The target is the integrase zinc-binding domain-containing protein from Prunus dulcis.

Target sequence: MQIDEDPSWQDPIIDYLTNGNLPTDKSEARKVQQKAARYYMLGNKLIRRSYSSFHLTCIKYPQTLEVFCKIHDGECGNHSGGRSLAQKALNIRYFWLTMRHDSAEYVKNCDHCQ

Starting minibinder: QSLKERALTQFNSILKNMPEIQRVMKSDDEEERADVRQEMRDHYDQYRDYLSDSQKAILLSIINQ

The predicted pose of the binder on its target:
Amino acid sequence: MQIDEDPSWQDPIIDYLTNGNLPTDKSEARKVQQKAARYYMLGNKLIRRSYSSFHLTCIKYPQTLEVFCKIHDGECGNHSGGRSLAQKALNIRYFWLTMRHDSAEYVKNCDHCQ
Amino acid sequence: QSLKERALTQFNSILKNMPEIQRVMKSDDEEERADVRQEMRDHYDQYRDYLSDSQKAILLSIINQ
């Protein structure tokens, strides 16, 4: 039996913002409503509001790896500059909940292979 | 484009959003409070060389709430 990918953290928020749907569980519905205040839809993209001037496009796996790969390759491959991949992804306006953890794991695996 | 100009533009946006920031920081929603602190810390770390002492103080005051 194939294990499906974990549900995207975005899906309940998108469903609420787009269709007005909420989970039937009252507690989960309240959490979705509270989290949705931070986001809006622009076309088919979920955008996270920012208190600074730029808003962030929410992405999910595997697009997260594609972004890290492009940033890392654009810095001449194995470069591990003074700024984390997560911060660089934020600077080009991408967001996902685990991006700081994923940045550390990405760099560790790349450095390990050198 | 100037990093100093971006730092100022983004800081002015933070000031414009300060009422909402403070509302979140006074709420019981720890996940949202932590997210606000992290966003302020990211701005501080990215632009610290371009921020005035008063701008830094404002960011640190949010971070330390």

All structures and binding effects described here are computed predictions, and none is an experimental measurement.

The first mutant combines A34Y, Q38I and D42S on the binder's second helix. In the starting design, A34 has no steady contact, Q38 rests against target R100, and D42 forms a salt bridge with that arginine. The mutant ranks better and becomes the reference. The pose shifts: Y34 lies against target A86 and R100, I38 meets target Q87 and L90 and makes a backbone hydrogen bond with Q87, and S42 hydrogen-bonds to target N91. Binder E31 takes over the bridge to R100, while binder D35 and E39 lose some polar contacts. Added nonpolar contact plausibly helps, though no single swap can claim the gain.

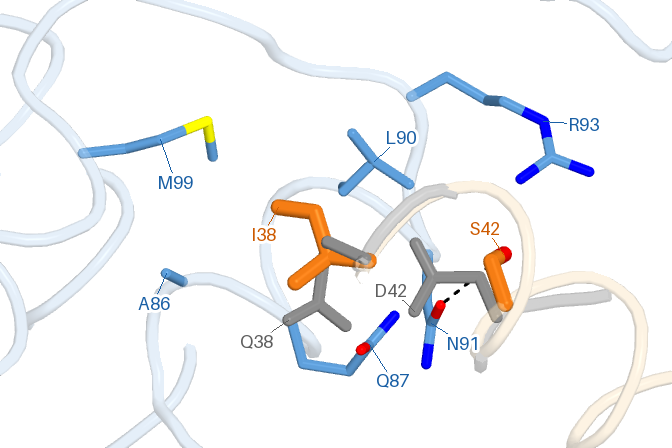
D42S and Q38I near target Q87, L90 and N91, with the old binder laid onto the new pose, old side chains in gray, new ones in orange and target residues in blue. The close-ups each come from a single predicted structure, whose polar contacts are dashed; the discussion ignores those that don't recur across predictions.

Next come Q10S, S13F and S42Q. On the first helix, Q10 and S13 touch target S52, and S13 hydrogen-bonds to target S53 and the Y51 backbone; S42 bonds to target N91. Together the swaps are predicted to be very damaging, and the binder has no reliable placement. Both serines may suit tight polar sites that larger side chains would crowd.

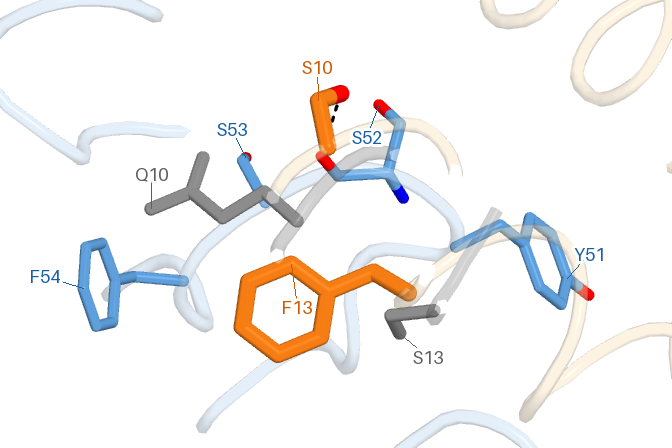
S13F and Q10S beside target Y51, S52, S53 and F54.

E31D shortens the binder glutamate that pairs with target R100. This swap is predicted to boost binding and is carried into the reference. D31 keeps the salt bridge, and binder R41 gains a hydrogen bond to target Q87. Aspartate offers the same charge on a less flexible side chain, which may hold the pairing at a more favorable distance.

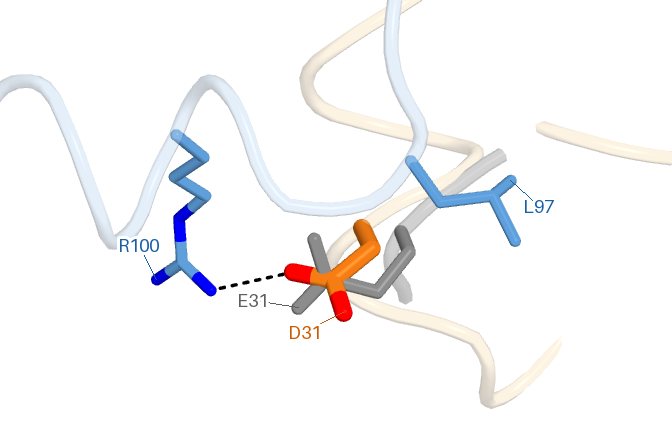
E31D with target L97 and R100.

V24L, E30Q and E39Q are tried together. Binder V24 grazes target Y51, E30 pairs with target R100, and E39 pairs with target R38 while touching S50, Y51 and L90 and bonding to the Y51 backbone. The mutant ranks far worse, with no dependable pose. Glutamine resembles glutamate in shape but lacks its charge, so weaker attraction to the arginines is a likely contributor.

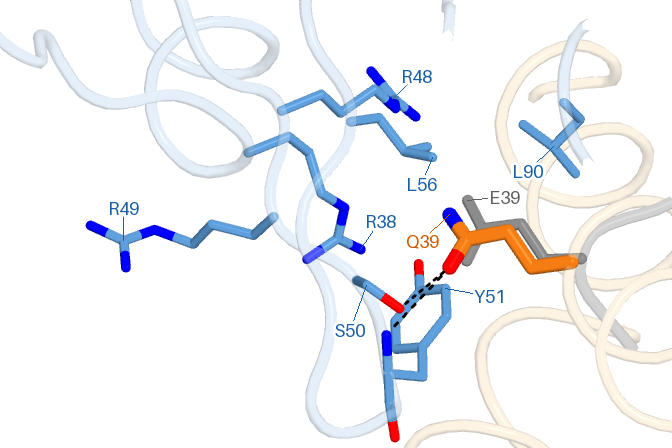
E39Q among target R38, R48, S50, Y51 and L90.

Another mutant carries Y34R, R41Y and D45Y. Binder Y34 hydrogen-bonds to target S84 and covers A86 and R100. R41 bonds to target Q87 and sits against the like-charged R83, with which binder D45 forms a salt bridge. The set is predicted to diminish binding sharply, and the complex cannot be modelled with confidence. Placing arginine by target R100 while removing the acid by R83 probably suits this positive surface poorly.

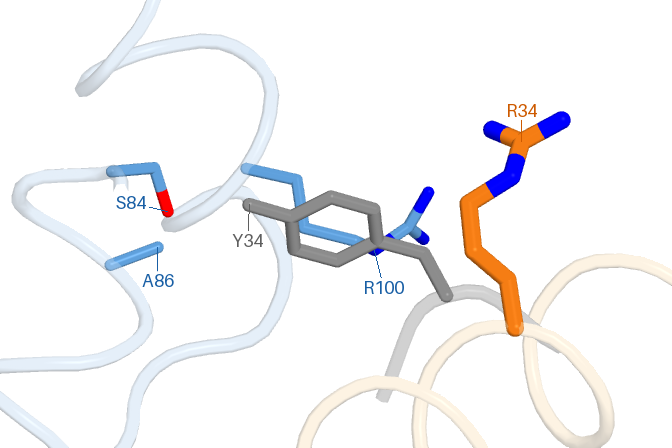
Y34R near target S84, A86 and R100.

S2T changes a loop residue at the binder's N-terminus that has no lasting contact with the target. The swap is predicted to be tolerated, ranking about level with the reference, and is not kept. T2 also stays clear of the target, so its extra methyl group presumably has little to act on.

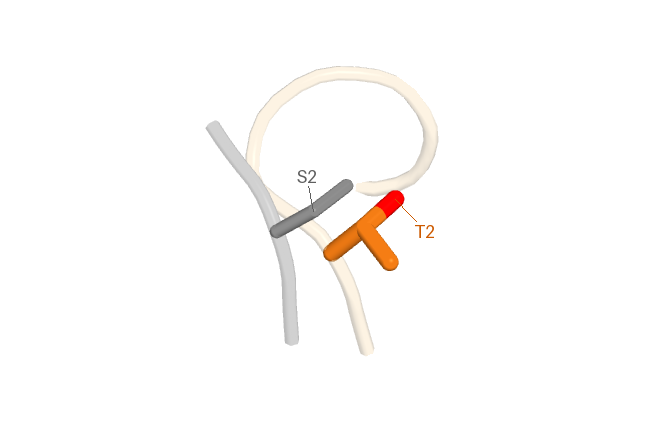
S2T, with no target residue close enough to be drawn.

In the mutant with I21V, E30Y and R41I, the binder residues replaced touch target Y51, pair with target R100, and contact target R83 and Q87, respectively. It ranks far worse and yields no trustworthy pose. Trimming the contact with Y51 or removing polar partners for R100 and Q87 could be responsible, but the effects cannot be separated.

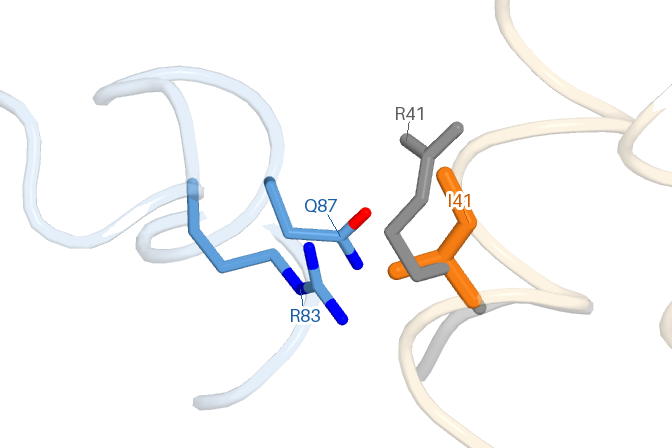
R41I near target R83 and Q87, with the mutant laid onto the earlier design's pose.

E20D shortens a first-helix residue that leans on target Y51. The ranking is essentially unchanged, and the reference stays. D20 only brushes the tyrosine, while binder Q46 picks up a hydrogen bond to target R93. Either the contact at position 20 matters little or the new bond offsets its weakening.

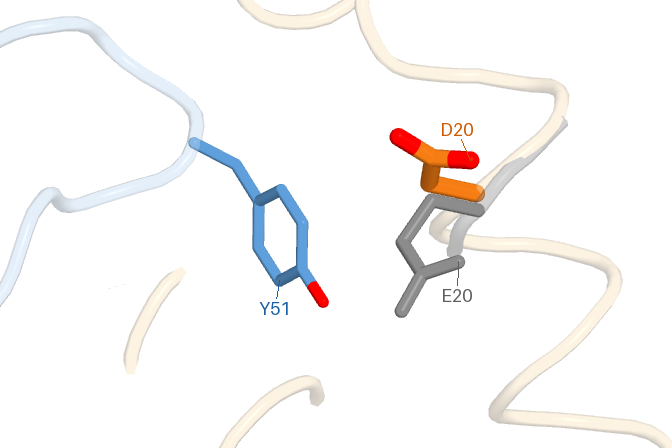
E20D beside target Y51.

I14A, D35S and R41Y follow. Binder I14 touches target S52 and shares a backbone hydrogen bond with Y51, D35 lies against target F95, and R41 contacts target R83 and Q87. This combination is predicted to be highly damaging. A14 keeps the backbone bond but loses S52, S35 still meets F95, and Y41 hardly reaches Q87. Binder E20 and E32 find new partners, but the bridges from binder D31 to target R100 and from binder E39 to target R38 disappear, which may outweigh those gains.

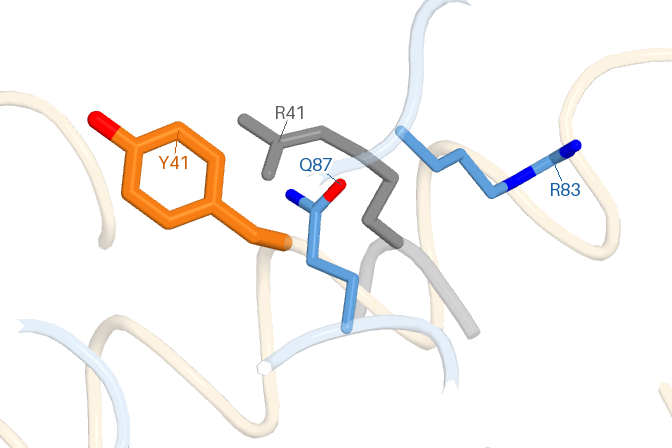
R41Y with target R83 and Q87.

The next mutant joins S2T with F11M and V36A. Neither S2 nor F11 steadily touches the target, while V36, on the second helix, rests on target Y51. The swaps are predicted to be advantageous, and all three enter the reference. T2 and M11 remain out of contact, and A36 only skims Y51, so the contacts do not explain the gain. Because S2T alone was neutral, F11M or V36A may matter more, perhaps by changing how the helices settle.

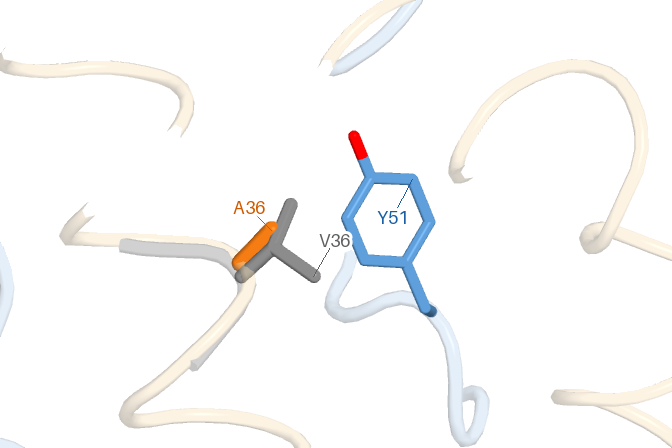
V36A next to target Y51.

Y34I replaces the binder tyrosine that bonds to target S84 and lies over A86 and R100. On its own, this swap is predicted to diminish binding greatly. I34 retains only the contact with R100. Binder E30 and D31 lose their bridges to that arginine and I38 loses its backbone bond to target Q87, although binder D29 and E32 now pair with target K35. Hydrophobicity alone seems insufficient here: tyrosine's long, flat ring and hydroxyl can span a site that isoleucine cannot.

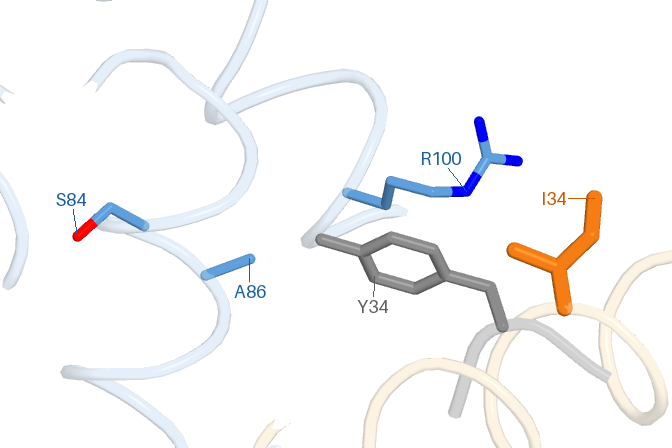
Y34I with target S84, A86 and R100.

D35P, I38L and R41Y all fall on the second helix. D35 touches target F95, I38 nestles against target A86, Q87 and L90, and R41 lies along target R83 and Q87. The mutant ranks worse. P35 keeps F95 and Y41 keeps Q87, but L38 now contacts target L90, M99 and R100. The binder's bridges to target R100 and R48 are lost, while new ones form to target R38 and K35. Proline may distort the helix, and leucine's different branching may seat it differently.

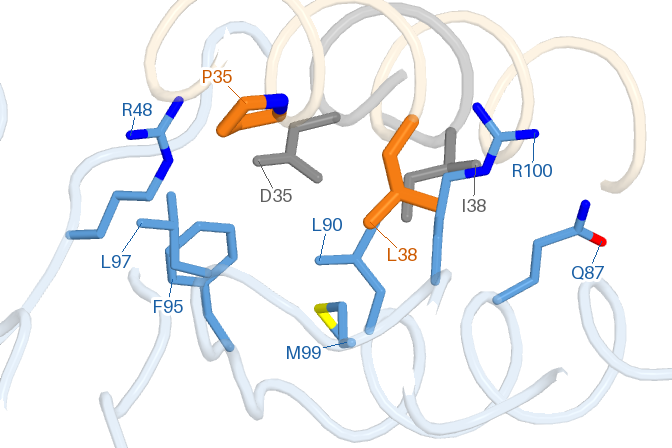
I38L and D35P among target Q87, L90, F95, M99 and R100.

R23K, D31E and I38R alter a binder residue with no steady contact, the aspartate paired with target R100, and the isoleucine against target A86, Q87 and L90. Predicted binding is strongly diminished. K23 stays out of contact and E31 keeps the bridge, but R38 on the binder retains only the backbone bond to Q87. Binder Y34 also loses target S84 and A86, and binder E39 loses target L90. A long, charged side chain probably fits this partly nonpolar patch badly, and undoing E31D may add to the cost.

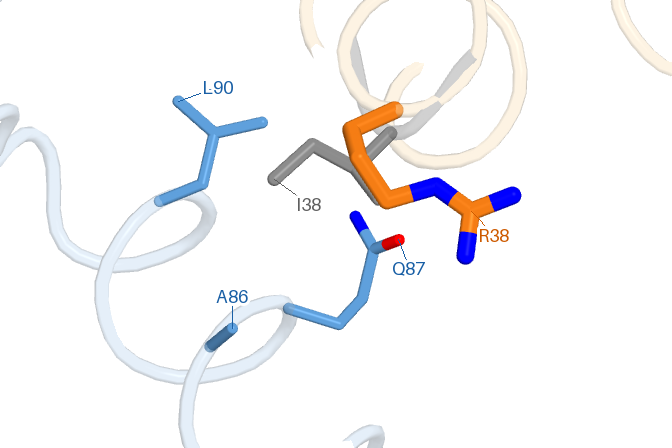
I38R near target A86, Q87 and L90.

E32I swaps out the binder glutamate that forms a salt bridge with target R48. The mutant ranks far worse. I32 makes no stable contact, and binder R41 comes away from target R83. With only one residue changed, this is good evidence that the predictions favor glutamate here, most likely for its charge pairing.

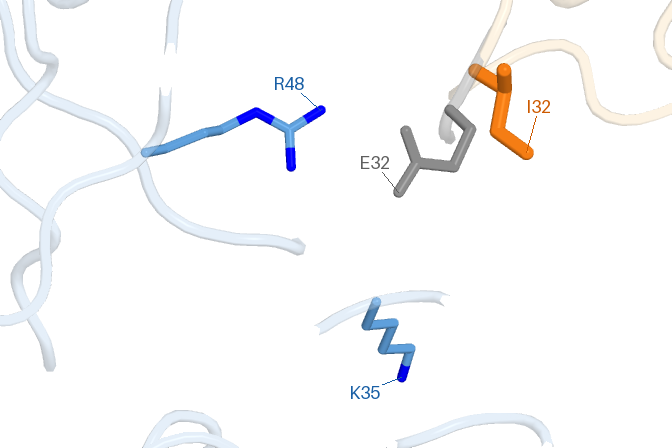
E32I with target K35 and R48.

I14K, Y34R and R41Y involve both helices. I14 sits at target Y51 and S52, Y34 spans target S84, A86 and R100, and R41 adjoins target R83 and Q87. The trio is predicted to be severely damaging, and no convincing pose emerges. Losing the tyrosine at 34, already costly in Y34I, could be enough, and the new positive charges there and at 14 may compound it.

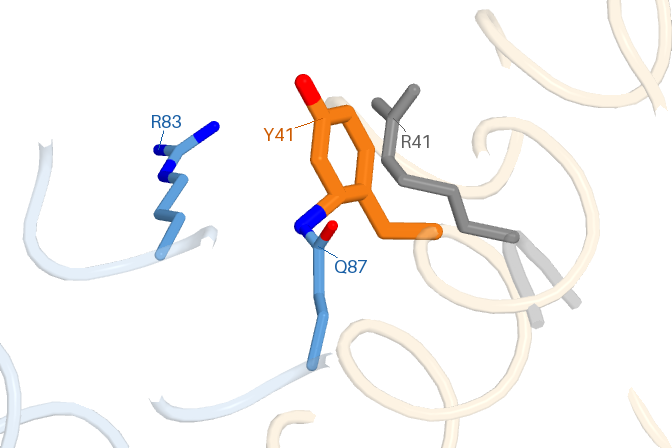
R41Y beside target R83 and Q87.

Another combination is S13I, I14K and I38K. Binder S13 and I14 hold the target's Y51 to S53 stretch, and I38 contacts target A86, Q87 and L90. It ranks far below the reference, with the binder's position left uncertain. Isoleucine cannot reproduce serine's side-chain hydrogen bonding, and the lysines bring positive charge toward an arginine-rich surface; either could contribute.

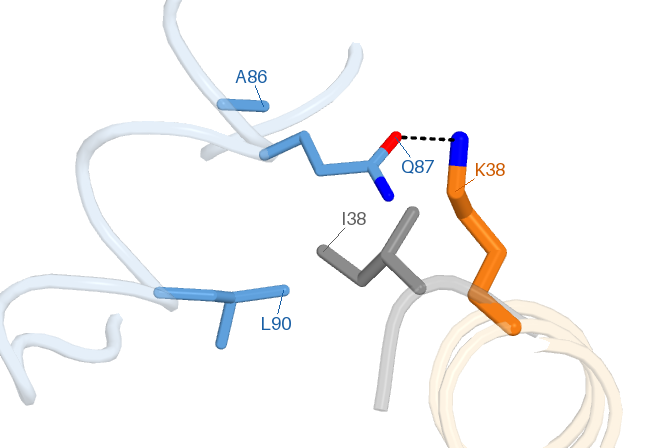
I38K near target A86, Q87 and L90.

I21V, Y34E and A36Y are then combined. Binder I21 rests on target Y51, A36 lightly touches it, and Y34 lies across target S84, A86 and R100. These swaps are predicted to diminish binding steeply, leaving no credible pose. An acid near R100 might seem suitable, but it sacrifices the ring at 34, and a bulky residue at 36 may crowd Y51.

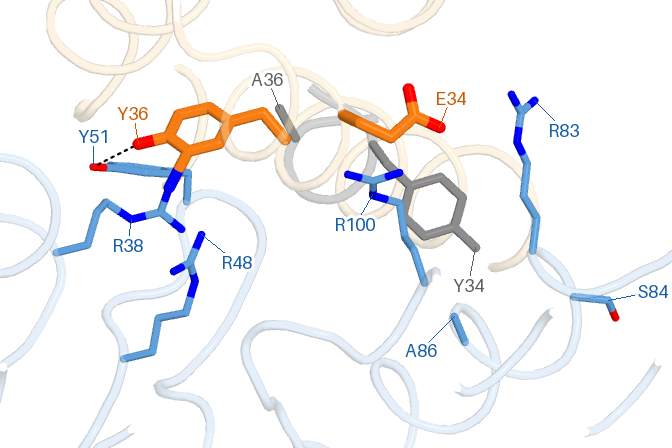
Y34E and A36Y with target Y51, S84, A86 and R100.

E30L, D35N and R41H replace binder residues that pair with target R100, touch target F95, and lie against target R83 and Q87, respectively. The set is predicted to be tolerated, ranking about the same, so the reference is retained. L30 has no steady contact, N35 keeps F95 and adds a hydrogen bond to the backbone of target L97, and H41 keeps Q87. Binder D31 trades its R100 bridge for contact with L97, binder Y34 loses target S84 and A86, and binder D29 pairs with target K35. The new contacts and relief of repulsion from R83 may balance the losses, suggesting that the R100 bridges are replaceable.

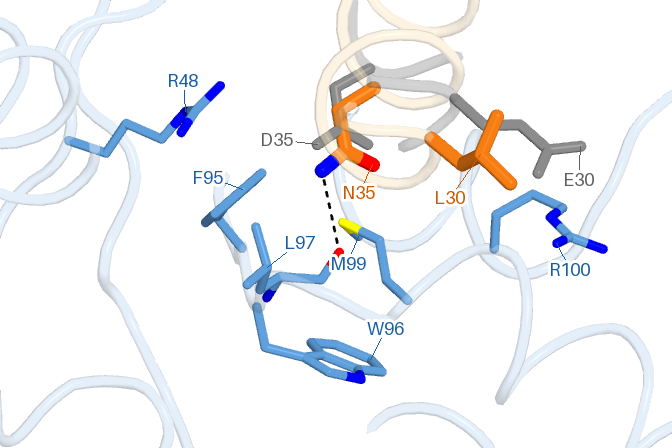
D35N and E30L near target F95, L97 and R100.

The best design overall carries S2T, F11M, E31D, A34Y, V36A, Q38I and D42S. It ranks far better than the start, and its interface is predicted with confidence.

Final sequence: QTLKERALTQMNSILKNMPEIQRVMKSDDEDERYDARIEMRSHYDQYRDYLSDSQKAILLSIINQ

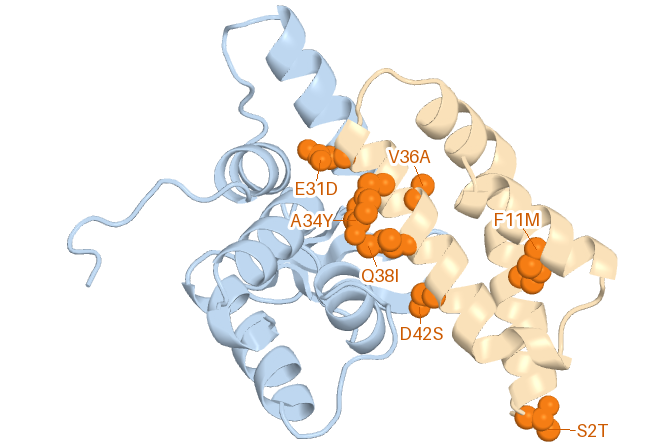
The final complex, with the target in pale blue, the binder in pale orange and side chains that differ from the start as orange spheres.

Against this target, the predictions favor a binder that surrounds Y51 and offers acids to the nearby arginines. On the binder's first helix, Q10, S13, I14, N17 and I21 engage target Y51 to S53, combining small or polar hydrogen-bonding groups with aliphatic contact. M40 adds to the contact with Y51 from the second helix, where a small residue at 36 is accommodated.

The clearest preferences, each isolated by a single swap, are tyrosine over isoleucine at binder position 34, glutamate over isoleucine at 32 facing target R48, and aspartate over glutamate at 31 facing target R100. Combined swaps give less direct support for isoleucine at 38 against target A86, Q87 and L90, serine at 42 for target N91, and acids at 39 and 45 for target R38 and R83. Positions 2 and 20 accept conservative swaps, and 30, 35 and 41 can change together at little predicted cost.

The predictions disfavor losing the ring at 34 or the acid at 32. Mutants with positive charge at binder positions 14, 34 or 38, bulk at 13 or 36, proline at 35 or tyrosine at 41 also rank worse, although each of those swaps is seen only in company with others.